Side-chain requirements for a nanobody against a bacterial PilZ domain-containing protein

A binder at this site must reconcile nonpolar side chains with the acidic and amide groups that lie among them, on a surface made of strands, loops and a short helical stretch. Any polar group it covers gives up water and needs a partner in return. The target is a bacterial PilZ domain-containing protein and the binder a 125-residue nanobody, each numbered sequentially along its chain. All structures and binding outcomes here are computed, not measured.

Target sequence: MFRRVPAELPVELEVGGATLQTTTANISCGGMFLQMDPAQLERQEKLDVLIHLPNRRVPVKLSAEILRNESQQRPGVALQFQGLYNDNILAIEKFVKGKLN

Starting nanobody: QVQLVESGGGLVQTGGSLRLSCAASGRTSSIYATGWFRQAPGKEREFVSSISSNGNNTFYANSVKGRFTISRDNAKNTVYLQMNSLKAEDTAVYYCAALLNKGLNAIKPENYDYWGQGTQVTVSS

Modelled complex:
Amino acid sequence: MFRRVPAELPVELEVGGATLQTTTANISCGGMFLQMDPAQLERQEKLDVLIHLPNRRVPVKLSAEILRNESQQRPGVALQFQGLYNDNILAIEKFVKGKLN
Amino acid sequence: QVQLVESGGGLVQTGGSLRLSCAASGRTSSIYATGWFRQAPGKEREFVSSISSNGNNTFYANSVKGRFTISRDNAKNTVYLQMNSLKAEDTAVYYCAALLNKGLNAIKPENYDYWGQGTQVTVSS
């Protein structure tokens, strides 16, 4: 049961042979919301992301699925993290718990 | 209705640095993103870097990531491309371009509406 926290974290992702650098508006242990135009991703459904957490020198690398929700009210891209619980998800969990406490 | 003027090109040694500028005038509030493209003789125009007008989204071609930095100065309506650790393969005419339609991908040159005349960058060994 992971709540989203407001946070503007640097994120990098690959698009068409280029690297996009953007920021989150919020993040949880299960996903994040990026401040970017979804048209930049065209028809991609999945991608790898690098998330720069303030308490780590090495960014967290995760695979994510792009969530396309017609009821979305704000501009941006919602991502759902994929794969098994691991050290990368744990790093995000520690960050999120620190914000909630 | 948007005019773009590049400056800052020139001759530089391998490993050197240059800073390109793209000054925009006219209806600059309509610009969604500003991009840099380059074209070497006998090659097709290729994407280098772009920045959204709000500054929140930057793209880098993988060949320049870590060496080039795009930035903007809102007060001057100017976008900069800081080029460090230059290589001979960076030799090209560099073009600044403006993308007005936010629904279009910023890495594709065919999506850009206005173009500058270009500035030559030559990296000598």

In the starting model, CDR2 and the adjoining framework lie along the target strand containing T19 and Q21, CDR1 reaches target D37, and CDR3 meets target Q40 and E42. Each variant mutates the baseline, the best nanobody so far, and is compared with it.

Y32R replaces a CDR1 tyrosine that hydrogen-bonds to target D37. The model says that it weakens the interface. The arginine forms a salt bridge with D37 and binder L104 gains contact with target A39, but binder N105 loses its hydrogen bond to the target's Q40 backbone. The charge pair may not repay this rearrangement.

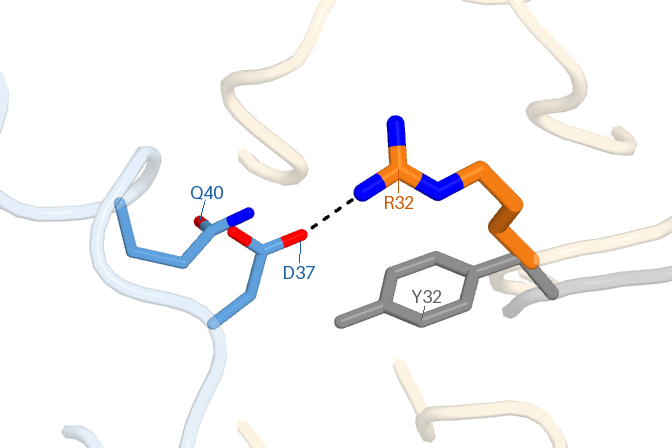
Y32R beside target D37 and Q40, with the old side chain in gray, the new one in orange and target residues in blue. Throughout, dashed lines are the polar contacts of just the one model drawn; the text goes by what most predictions agree on, which may be fewer bonds.

N57H alters a CDR2 asparagine that hydrogen-bonds to target T22 and the Q35 backbone and rests against M36. Predicted binding falls far behind the baseline. The model cannot place this variant reliably, so its contacts are unknown; the ring may be too bulky here.

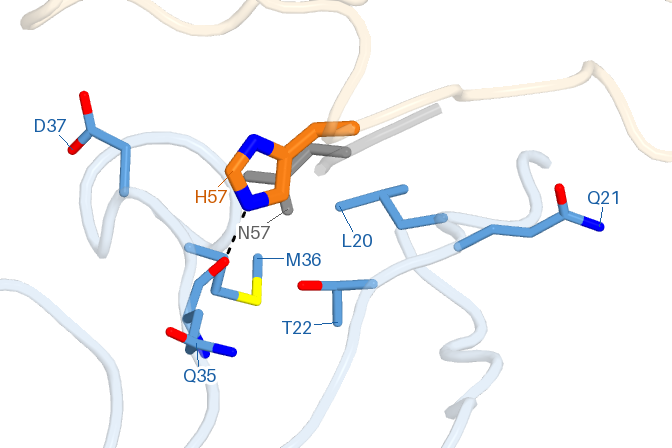
N57H with target L20, T22, Q35 and M36.

F59H changes the CDR2 phenylalanine that lies against target V15, L20 and Q40. It makes the binder less sticky in the prediction. Histidine keeps L20 and Q40 but loses V15, and a polar ring may be a poor match for this largely nonpolar patch.

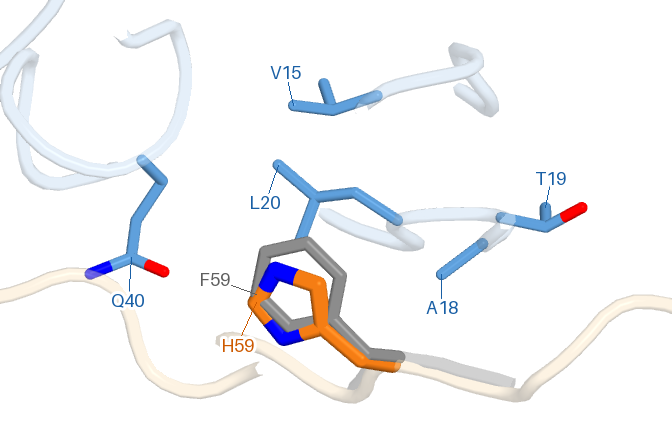
F59H with target V15, L20 and Q40.

N57V+N105K removes the CDR2 asparagine's bonds to target T22 and Q35, along with a CDR3 asparagine bonded to target E42 and the Q40 backbone. The pair strengthens the modelled interface and becomes the baseline. V57 nestles against target L20 and M36, while K105 hydrogen-bonds to the target backbone at A39 and L41 and lies against E42. Binder N56 gains a backbone hydrogen bond to target T22, and binder K108 loses its salt bridge with E42. Valine plausibly suits its hydrophobic neighbours, but neither mutation can be credited alone.

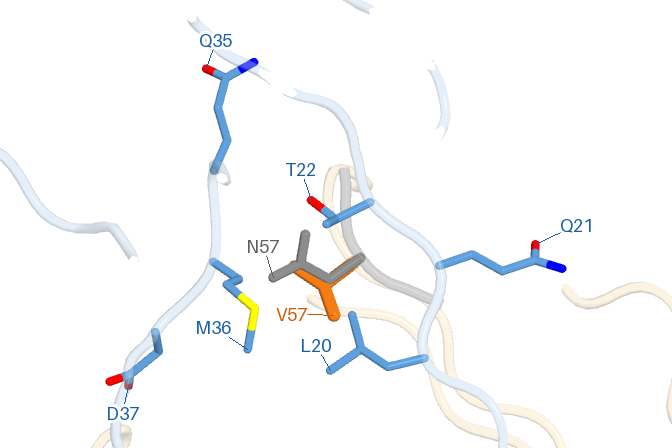
N57V with target L20, T22, Q35 and M36.

V57R+K105A replaces both new residues, the valine on target L20 and M36 and the lysine bonded to the target backbone. Binding is expected to trail the baseline by a wide margin. No dependable structure emerges. Crowding at position 57 would agree with the histidine result, although the alanine may also contribute.

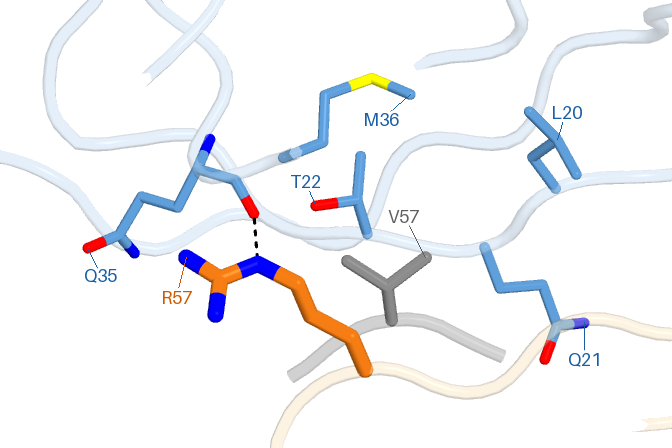
V57R with target L20, T22 and M36.

K108Y changes a CDR3 lysine that now has no steady contact with the target. The computed stickiness hardly changes, and the baseline stands. The tyrosine only grazes target E42, and binder K105 loses its bond to the target's L41 backbone. Position 108 appears peripheral in this design.

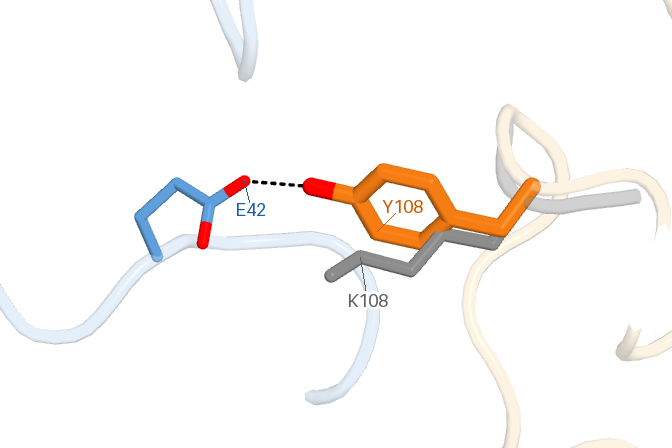
K108Y with target E42.

F59Y adds a hydroxyl to the ring that covers target V15, L20 and Q40. According to the model, the interface weakens. Tyrosine retains L20 and Q40 and hydrogen-bonds to the latter, but leaves V15. As with histidine, a polar group on a rigid ring may be hard to accommodate.

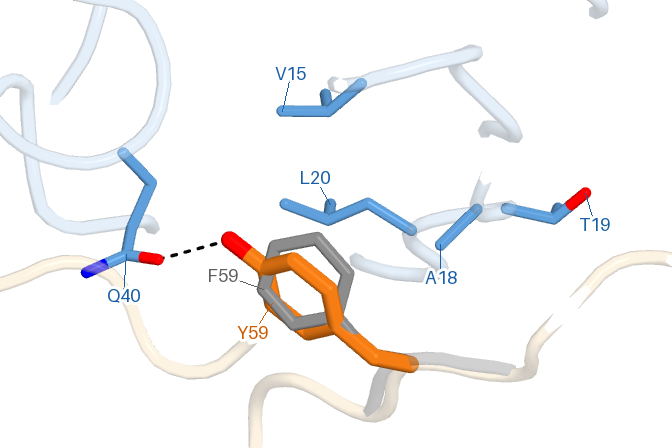
F59Y with target V15, L20 and Q40.

Y32M+K102R replaces the tyrosine bonded to target D37 and a CDR3 lysine that brushes target D37 and A39. Predicted binding resembles that of the baseline, which is retained. M32 makes no lasting contact and R102 only skims D37. The mutations could each be neutral or could offset one another.

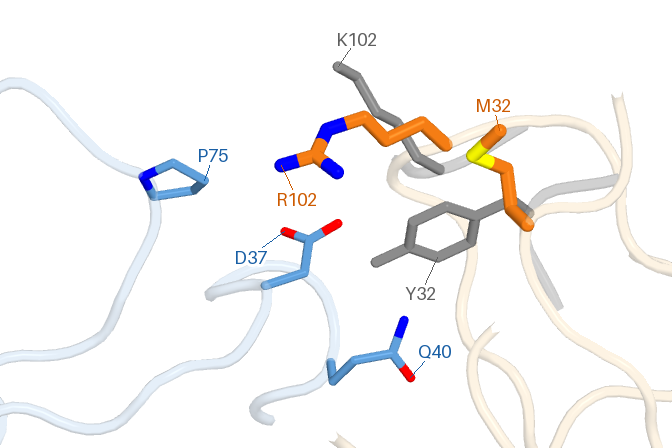
Y32M+K102R with target D37, Q40 and P75.

Y32F removes just the hydroxyl that bonds to target D37. The binder is predicted to be no more or less sticky, and tyrosine stays. The phenyl ring makes only glancing contact with target D37 and Q40, which suggests that the hydrogen bond contributes little on balance.

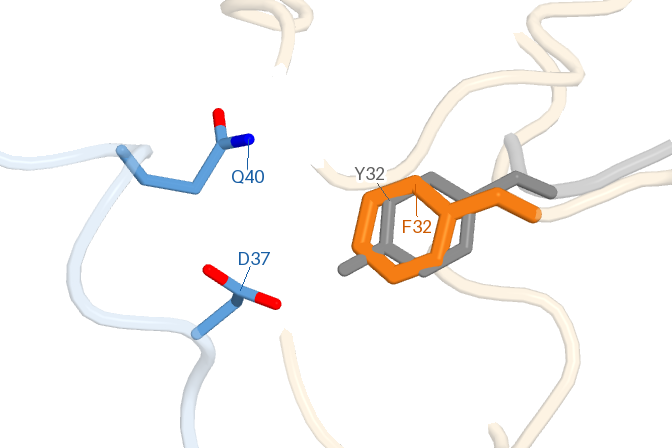
Y32F with target D37 and Q40.

F59Q substitutes a flexible amide for the ring on target V15, L20 and Q40. The model finds the interface about as strong as before, so the baseline holds. Glutamine keeps L20 and hydrogen-bonds to Q40. It loses V15, as histidine and tyrosine do, so that loss alone cannot explain their results; flexibility may let it place its polar end more comfortably.

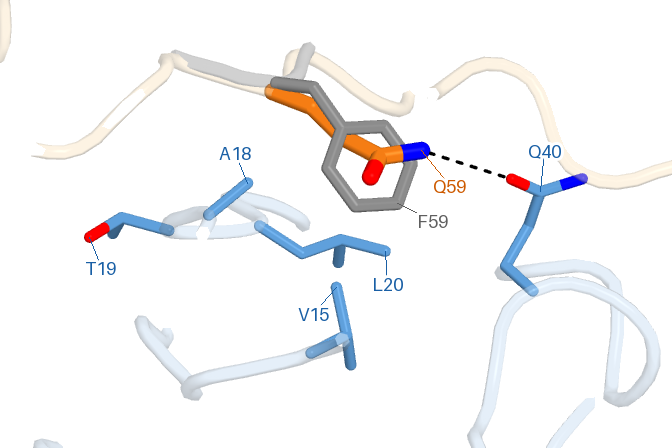
F59Q with target V15, L20 and Q40.

N56H+K105W changes a CDR2 residue whose backbone bonds to target T22, and the lysine that engages target A39, L41 and E42. Computed binding is comparable to the baseline's, and neither mutation is kept. H56 preserves the backbone bond and adds contact with target Q35. W105 spreads over target V15, G16, Q40 and E42 and bonds to the Q40 backbone. Binder Y32 settles against target D37, but binder F59 loses V15, so the added surface may partly displace existing packing.

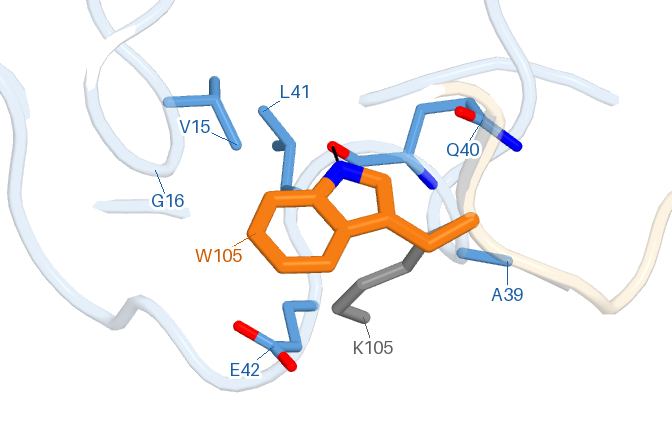
K105W with target V15, G16, Q40 and E42.

K102R, now alone, replaces the lysine that lightly touches target D37 and A39. It renders the binder stickier in the model and joins the baseline. Arginine forms a salt bridge with D37, although binder N62 loses a hydrogen bond to target E14. The broad guanidinium group probably engages the carboxylate better than lysine does. The bridge is absent in Y32M+K102R, which suggests that binder Y32 helps to support it.

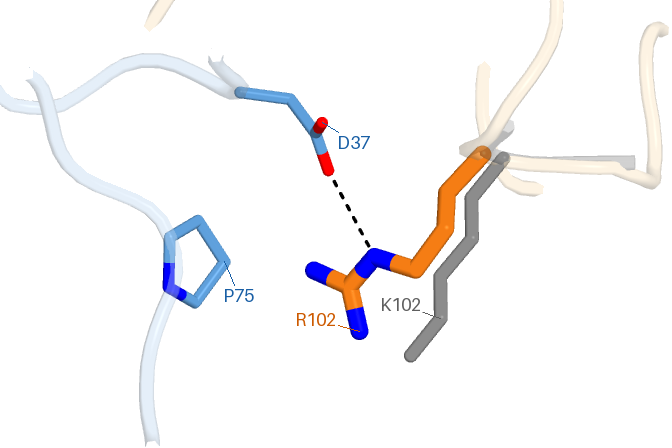
K102R with target D37 and P75.

K105V gives up the lysine's hydrogen bonds to the target backbone at A39 and L41. The model reports a stronger interface, and the mutation is carried forward. Valine sits against target Q40 and E42, binder F47 and I107 gain contact with target A18 and V15 respectively, and binder N62 recovers its bond to target E14. A compact, branched side chain may allow the whole binder to seat more closely.

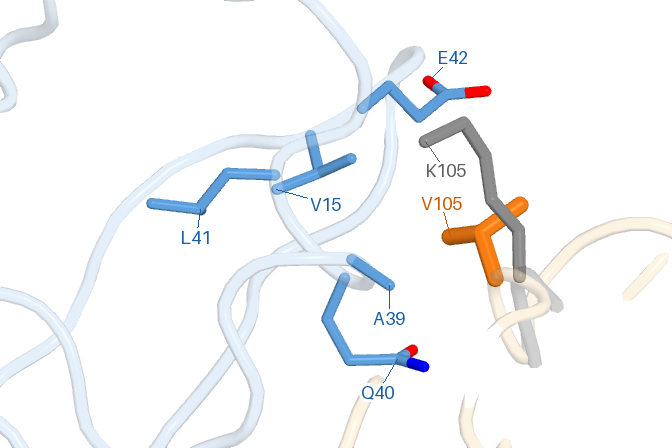
K105V with target A39, Q40, L41 and E42.

F59L puts an aliphatic side chain in place of the ring on target V15, L20 and Q40. Binding is predicted to be similar to that of the baseline, which keeps phenylalanine. Leucine touches only L20, while binder V105 loses target Q40 and binder I107 loses target V15. Aromaticity seems dispensable, though the contacts do not explain why these losses cost so little.

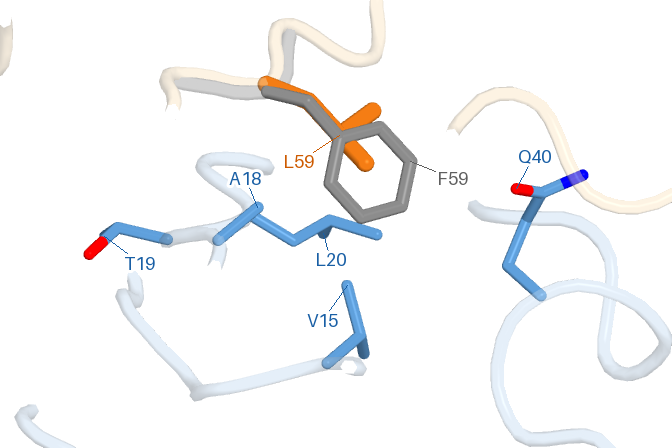
F59L with target V15, L20 and Q40.

L104T alters a CDR3 residue that bonds to target Q40 through its backbone. The modelled binder becomes less sticky. That bond survives and binder N62 gains a backbone bond to target G17, but binder Y32 and V105 lose their packing against target D37 and Q40 respectively. The effect is probably indirect, perhaps through the shape of the loop.

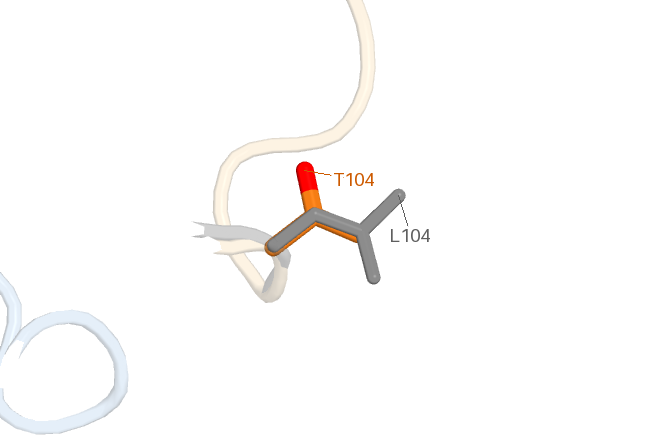
L104T, with no target residue near enough to be drawn.

A106N enlarges a CDR3 alanine whose backbone also bonds to target Q40. The model indicates a much weaker interface. Asparagine loses that bond and scarcely reaches Q40, while binder N62 and I107 lose target E14 and V15 respectively. The close backbone approach probably leaves room for only a small side chain.

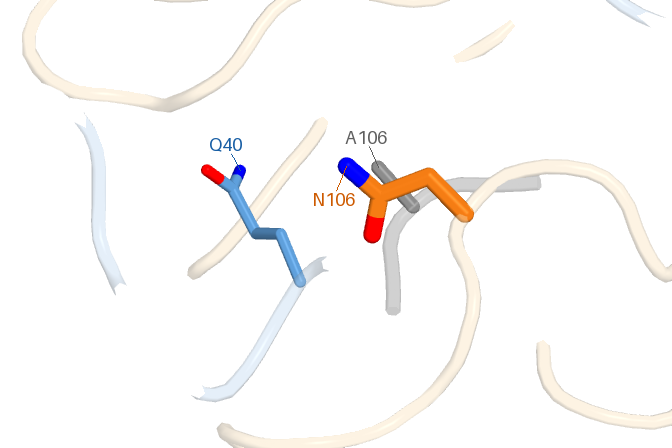
A106N with target Q40.

N56L replaces the CDR2 asparagine that bonds through its backbone to target T22. Expected binding is on a par with the baseline, and asparagine remains. Leucine keeps the same bond, as histidine does, so the side chain appears to matter little.

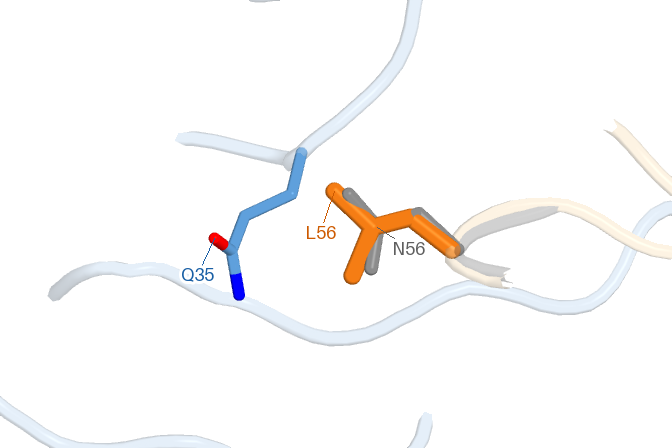
N56L with target Q35.

Y32R+I107W changes the tyrosine that bonds to and rests on target D37, and a CDR3 isoleucine lying on target V15 and G16. Together they make the binder far less sticky in the prediction. W107 keeps both contacts and reaches target E42, but R32 has no stable partner, binder R102 loses its bridge to D37, and binder F59 loses V15. Neighbouring arginines may repel each other and tryptophan may crowd the V15 patch. Y32R is unfavorable alone in the starting design, but the share due to I107W is unresolved.

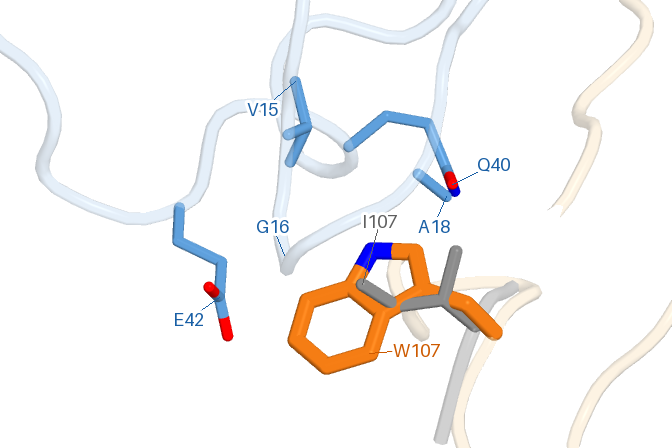
I107W with target V15, G16 and E42.

The best design is N57V+K102R+N105V relative to the start. It is predicted to bind far better than the starting nanobody, with a confidently modelled interface in which binder K108 again forms a salt bridge with target E42.

Final nanobody: QVQLVESGGGLVQTGGSLRLSCAASGRTSSIYATGWFRQAPGKEREFVSSISSNGNVTFYANSVKGRFTISRDNAKNTVYLQMNSLKAEDTAVYYCAALLNRGLVAIKPENYDYWGQGTQVTVSS

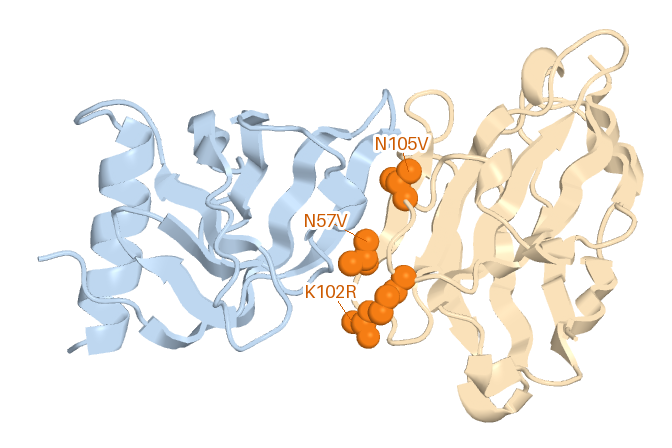
The final complex, with the target in pale blue, the binder in pale orange and the side chains that differ from the start as orange spheres.

The predictions favor a binder that combines backbone hydrogen bonds with compact nonpolar packing. Binder T58 and Y60 pair with the target backbone at Q21 and T19, supported by binder N62 at target E14 and binder K65 at target E12, although none of these positions is varied here. The backbones of binder residues 104 and 106 hold target Q40, with leucine preferred to threonine at the former and alanine strongly preferred to asparagine at the latter.

Among the binder's side chains, the models favor valine at 57 against target L20 and M36, valine at 105 against target Q40 and E42, and arginine at 102, alongside Y32, to pair with target D37. Position 59 accepts phenylalanine, leucine or glutamine on target L20, and positions 56 and 108 tolerate the substitutions tried. The predictions argue against bulky polar residues at 57, polar rings at 59, arginine at 32 and enlargement at 106. Neither tryptophan variant improves predicted binding, and an added hydrogen bond or salt bridge appears useful only when the surrounding fit can accommodate it.